Engineer: The site on this AcrR-family transcriptional regulator from Amycolatopsis mixes hydrophobic patches with charges of both signs. How does an antibody Fv cover one without clashing with the other?

The target: MSEGLRAQKKHETRKNISDVATRLFIRNGFEDVTIADIAAEARVAKMTVTNHFPRKEDLVFDIREDFVSWPTALIRDSVFHDTRELYFEALGAEHALVGFSGPGFVRMIKESPVLTNALHELHREREAALTHLLVRRHPEEDLGPTLAAAHLATVLRVLFQEVFDRTLEDEKAIVEELWPLAEQAFDQLEPVYGRY

The starting Fv: VH: EVQLQESGAELVRPGTSVKMSCKAAGYSSLFYNIGWVKQRPGHGLEWIGDINPSKGTANYNEKFKGKATLTADTSSSTAYMQLSSLTSEDSALYYCARGPYTSGTKFEYWGQGTLVTVSA VL: DIVMTQSPASLSASVGETVTITCRASENILEELTWYQQKQGKSPQLLVYNADSLAEGVPSRFSGSGSGTQFSLKINSLQPEDFGSYYCQHSLLSPFTFGTGTKLEIK

Predicted structure:
Amino acid sequence: MSEGLRAQKKHETRKNISDVATRLFIRNGFEDVTIADIAAEARVAKMTVTNHFPRKEDLVFDIREDFVSWPTALIRDSVFHDTRELYFEALGAEHALVGFSGPGFVRMIKESPVLTNALHELHREREAALTHLLVRRHPEEDLGPTLAAAHLATVLRVLFQEVFDRTLEDEKAIVEELWPLAEQAFDQLEPVYGRY
Amino acid sequence: EVQLQESGAELVRPGTSVKMSCKAAGYSSLFYNIGWVKQRPGHGLEWIGDINPSKGTANYNEKFKGKATLTADTSSSTAYMQLSSLTSEDSALYYCARGPYTSGTKFEYWGQGTLVTVSA
Amino acid sequence: DIVMTQSPASLSASVGETVTITCRASENILEELTWYQQKQGKSPQLLVYNADSLAEGVPSRFSGSGSGTQFSLKINSLQPEDFGSYYCQHSLLSPFTFGTGTKLEIK
């Protein structure tokens, strides 16, 4: 009971900081806003901001922990098939973990080298998480698990970028159009990596 | 398809509490939030808050903090809202709705509404 | 809180006419705007999201537009089933406030 109350309070502080940062980024631009500006506006210490968001770009990518640990935290049996199933569930939900953001946020990210690099790092961290899981599950194998993780992560990254690109092109039916392409991408991997 | 089934109408006395439910059939709660919306005649729609069932954390409109408590039970695919210290101002139709887990609200699916009547 | 103001508050129109409803945000909300239709005695229904994307099953006579602080919902060739109330809602920052509403009545 009290454990839930403490978690709720921490979430509220993090949410307040994130909301303040978002408002400032929209008003003043990502590059022109400092951690000090955010702390002052949110009425917290700078250390409180950096405890929740170690880097300024984390304020834009506030789902970082979910991004990196997904899909590995949700895998039960087959890494390949569970990842595929989770991907299509997230795609149908138009979820941020597979690239759905408003055009304004997509533009903000693409126009900033710092934010673009941060997104690339998130994809690399997701691949690393998949690699650790597959290597741990297949300790007797050599490069097979590592290659499976790399290919799976690449499919996820390419499909993510397609959502971003189509968002900027103002495409109205992204889920509908991307669905068969995503099926094809996973189908191409299955003969080699479906056993993982 | 996705269906949100809300609990039945409530007739309650001032100063008490009421807990209503919103059951979602045929979906995983992993990637969706459940939001709650109040509607009184002449007041339009008011966003109360939302909850992510998998994380158990809720976001509240400040106006409803202390009034509303949002919880969820993923094993039964049910979200709950409790209203406390009821007054006549709480008499309203309360909707639950489902939207994406991250970023904003896009309520694609709505329950039928739970009518709460607070009567002395 | 971001305040969402709709105009007009009520509107009467004949079948076949084209109507436009507007929604103004008190601060820049990018494209984070959603339109709902609520018919008498029914739950709200999603019409438009991300300012200009039609929800599945919504007739093409509906269109949304705008960004920043000014947004519009346009209904071409009004049909009898289109009367009811229309609400905008922003999805940028909590609280995700609704607009004041527009009641559309068939003349």

Analyst: It has to match each patch locally. The structures and outcomes here are a model's predictions, plausible but untested by experiment. Numbering runs sequentially along each chain.

Engineer: What does heavy-chain Y101→D / light-chain L92→Q do?

Analyst: It is a large predicted loss, with no reliable pose. In CDR-H3, Y101 hydrogen-bonds to target D66, which aspartate might repel. In CDR-L3, L92 rests on target I26 and F105, a greasy surface ill suited to glutamine. Either replacement could be responsible.

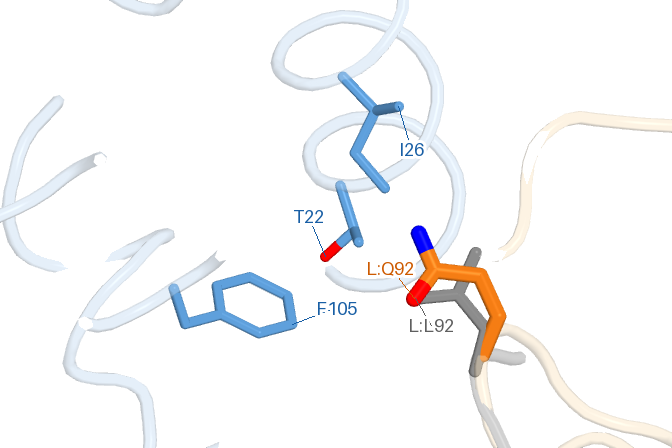
Light-chain L92→Q overlaid on the starting pose near target T22, I26 and F105, with the old side chain gray, the new orange and the target blue. Dashes in these pictures mark polar contacts in a single prediction; some don't hold up in repeat predictions, and the text doesn't count them.

Engineer: And heavy-chain F31→W / T102→E?

Analyst: The calculation rates it about even, so the start remains the incumbent. In CDR-H1, tryptophan gives up phenylalanine's seat against target W70, L86 and their neighbors, but reaches L74 and hydrogen-bonds to E89. In CDR-H3, glutamate loses target I63 and approaches the like-charged D66. Gains and losses may cancel.

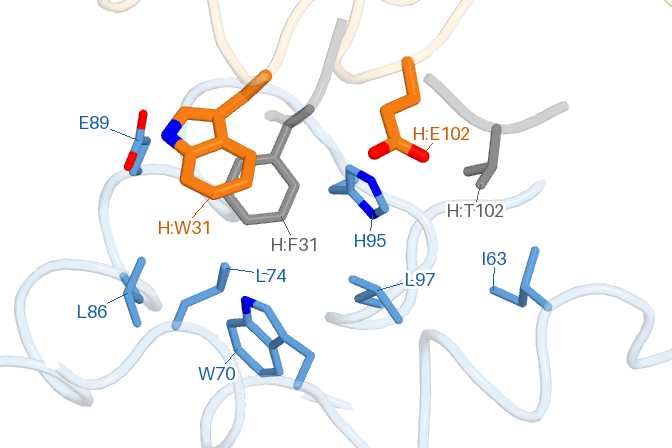
Heavy-chain F31→W / T102→E among target I63, W70, L74, L86, E89 and H95.

Engineer: How about heavy-chain K106→T / light-chain L92→R?

Analyst: The calculation strongly disfavors it and finds no dependable placement. Threonine cannot keep the CDR-H3 lysine's salt bridge to target E94, and arginine would bring charge to the I26/F105 patch.

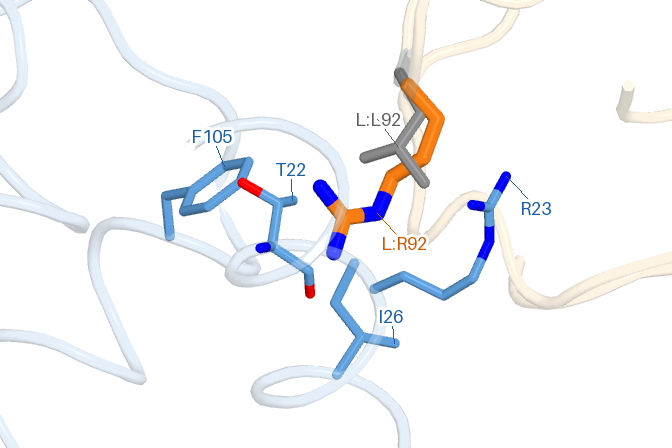
Light-chain L92→R overlaid on the starting pose near target R23, I26 and F105.

Engineer: What about light-chain Y49→K / S94→R?

Analyst: No real change is predicted, and it is not kept. At framework position 49, a salt bridge to target E94 replaces a hydrogen bond and packing. The CDR-L3 arginine makes a backbone hydrogen bond with target K15, but CDR-H2 loses contacts with target Q8 and H11.

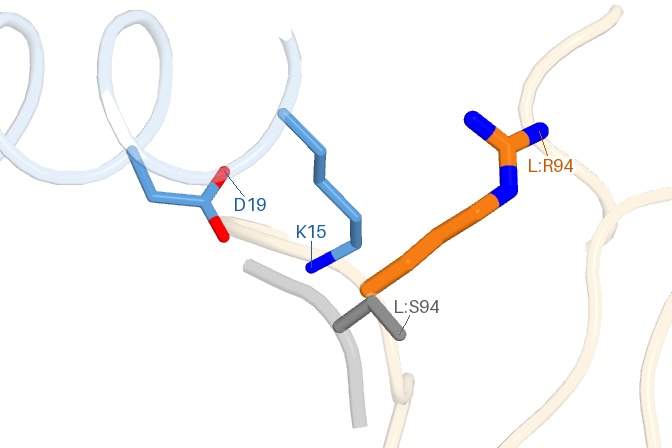
Light-chain S94→R beside target K15 and D19.

Engineer: Suppose we take light-chain L30→I / E31→P.

Analyst: By the model, it is far less likely to bind, and its pose is uncertain. In CDR-L1, L30 fits against target I26, G104 and F105, while E31 bonds to the G104 backbone and pairs with R107. Isoleucine branches differently, and proline removes the charge and constrains the loop, so either may spoil the fit.

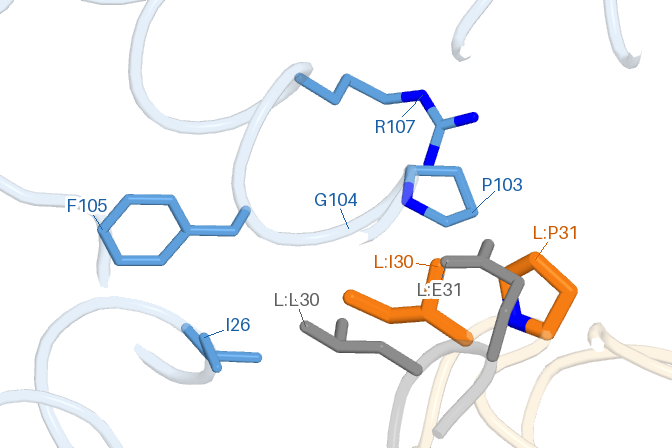
Light-chain L30→I / E31→P near target I26, P103, G104, F105 and R107.

Engineer: What happens with heavy-chain Y101→Q / light-chain S53→N?

Analyst: This is a predicted gain, and it becomes the incumbent. Glutamine drops the bond to target D66 and forms one to H95, so the tyrosine's bond looks dispensable. In CDR-L2, serine only grazes target K172, whereas the longer asparagine lies against it and hydrogen-bonds. The credit cannot be divided.

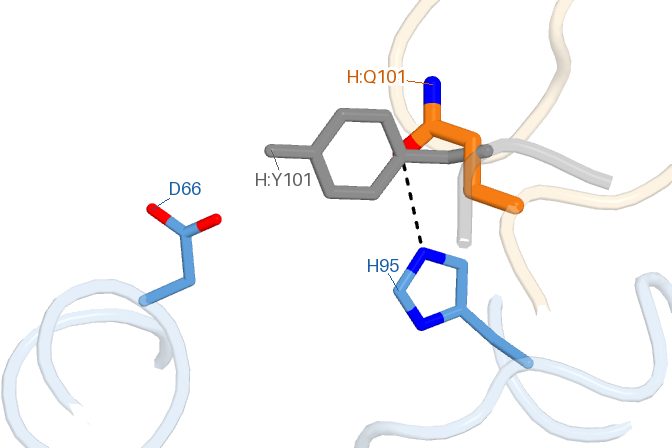
Heavy-chain Y101→Q beside target D66 and H95.

Engineer: On that background, heavy-chain S28→N / light-chain E31→W?

Analyst: The predicted loss is large. The CDR-H1 asparagine gains a hydrogen bond to target E89, but tryptophan forfeits the G104 backbone bond and the R107 salt bridge. Nearby, light-chain E27 and N28 lose target R23 and I26, suggesting that the bulky ring unsettles CDR-L1.

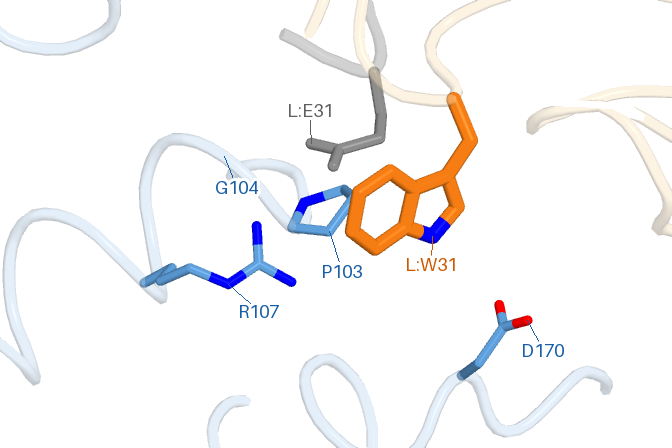
Light-chain E31→W near target P103, G104 and R107.

Engineer: And heavy-chain K106→S / light-chain L30→G?

Analyst: It is heavily disfavored by the calculation, with no trustworthy pose. Serine gives up the salt bridge to target E94, and glycine leaves no side chain to cover I26 and F105.

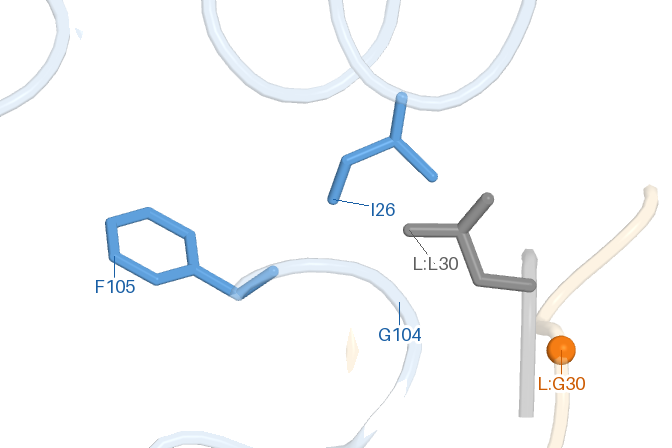
Light-chain L30→G beside target I26, G104 and F105.

Engineer: What of heavy-chain T57→D / A58→N?

Analyst: The model finds it about as likely to bind, so the incumbent stays. These CDR-H2 positions let go of target H11 and Q8, while light-chain S94 picks up hydrogen bonds to target K15. This edge of the interface seems negotiable.

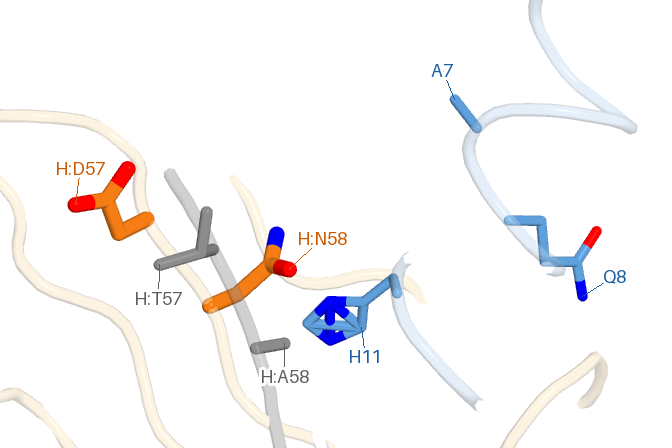
Heavy-chain T57→D / A58→N near target A7, Q8 and H11.

Engineer: How does heavy-chain K106→F / light-chain D52→E fare?

Analyst: It is a predicted loss. Phenylalanine only brushes target E94. In CDR-L2, glutamate loses aspartate's salt bridge and backbone bond with target K172, yet stays near the negative D170. Favorable pairings disappear while a likely repulsion remains.

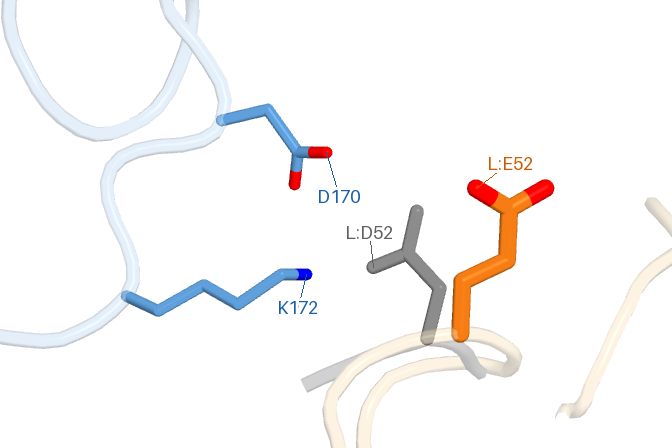
Light-chain D52→E beside target D170 and K172.

Engineer: And heavy-chain S28→G / light-chain N50→D?

Analyst: By the model, it is less likely to bind. Serine's faint touch on target E89 goes, as does the CDR-L2 asparagine's packing on target P103. A carboxylate may suit that nonpolar ring poorly, though such small contact changes explain little.

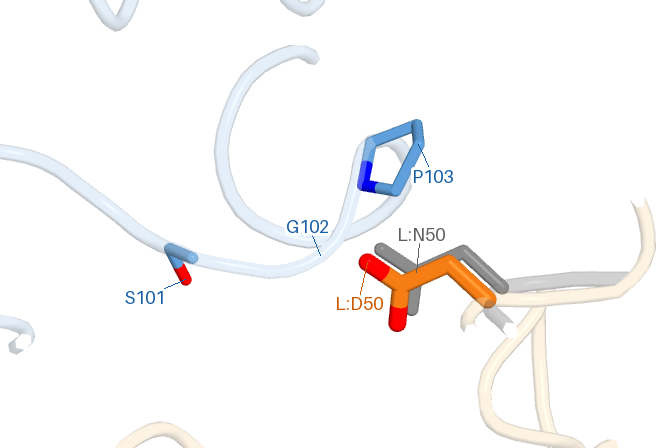
Light-chain N50→D near target S101, G102 and P103.

Engineer: What does heavy-chain A58→G / light-chain L30→Y give?

Analyst: A large predicted loss, without a credible pose. Alanine's bond to target Q8 uses the backbone and has already proved expendable in the model. Suspicion therefore falls on tyrosine, perhaps too large for leucine's place against target I26 and F105.

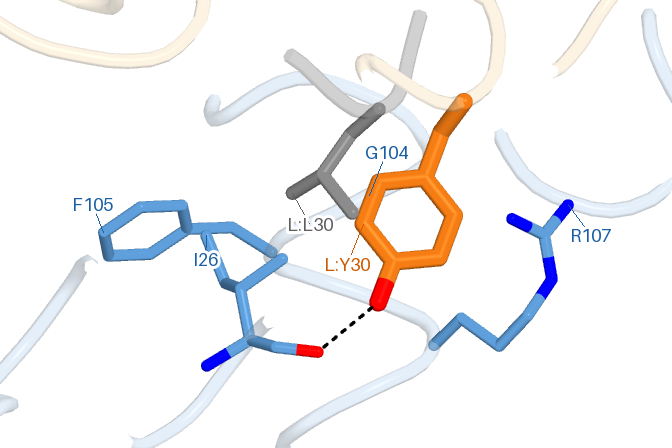
Light-chain L30→Y near target I26, G104, F105 and R107.

Engineer: Consider heavy-chain S28→P / light-chain L92→K.

Analyst: The calculation disfavors it sharply and cannot settle on a placement. Lysine, like glutamine and arginine, would put a polar tip on target I26 and F105. Proline could also distort CDR-H1, so the cause is not isolated.

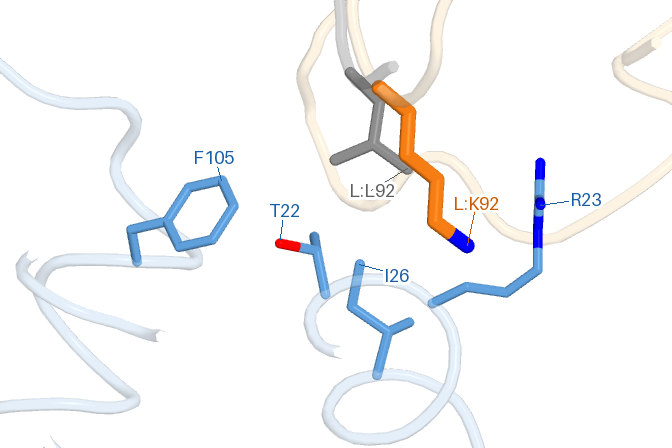
Light-chain L92→K overlaid on the incumbent's pose near target R23, I26 and F105.

Engineer: And light-chain E32→Q / D52→N?

Analyst: It is favored by the calculation and becomes the incumbent. In CDR-L1, glutamate barely meets the target, whereas glutamine hydrogen-bonds to the target's S101 backbone. Asparagine trades the salt bridge to target K172 for hydrogen bonds to both K172 and D170. Amides can donate as well as accept, which plausibly helps at either position, even though light-chain E31 loses its pairing with target R107.

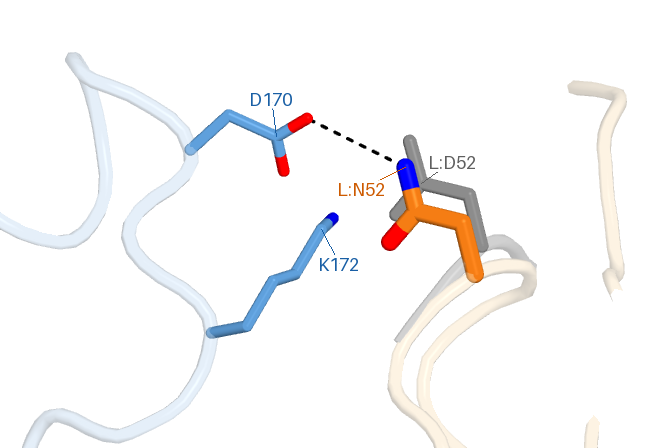
Light-chain D52→N beside target D170 and K172.

Engineer: Which design comes out best overall?

Analyst: The one carrying heavy-chain Y101→Q and light-chain E32→Q / D52→N / S53→N. It is a predicted gain over the start, with a confidently modelled interface, although heavy-chain Q101 and light-chain N53 no longer show their earlier hydrogen bonds.

Its sequence: VH: EVQLQESGAELVRPGTSVKMSCKAAGYSSLFYNIGWVKQRPGHGLEWIGDINPSKGTANYNEKFKGKATLTADTSSSTAYMQLSSLTSEDSALYYCARGPQTSGTKFEYWGQGTLVTVSA VL: DIVMTQSPASLSASVGETVTITCRASENILEQLTWYQQKQGKSPQLLVYNANNLAEGVPSRFSGSGSGTQFSLKINSLQPEDFGSYYCQHSLLSPFTFGTGTKLEIK

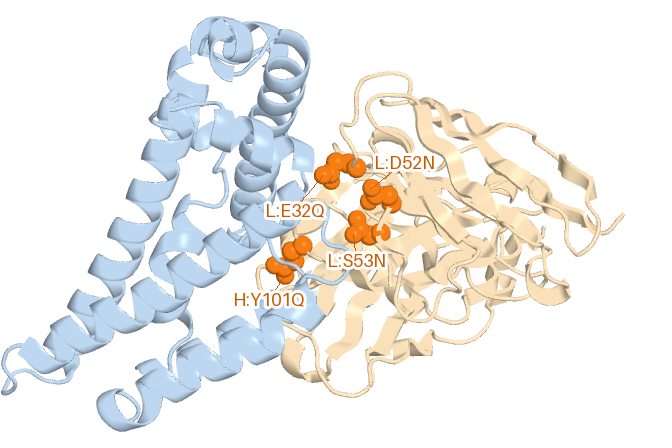
The final complex, with the target pale blue, the Fv pale orange and the changed side chains as orange spheres.

Engineer: So what does this target want from a binder?

Analyst: The predictions favor leucines at light-chain 30 and 92 over target I26 and F105, an aromatic at heavy-chain 31, and lysine at heavy-chain 106 facing target E94. They favor keeping light-chain E31 against the target's G104 backbone, and using neutral amides at heavy-chain 101 and light-chain 32, 52 and 53. Heavy-chain 57 and 58 look tolerant.

They argue against polar side chains at light-chain 92, reshaping light-chain 30 or 31, and a carboxylate beside target D170. Every mutant pairs its replacements, so each preference for a single position remains an inference.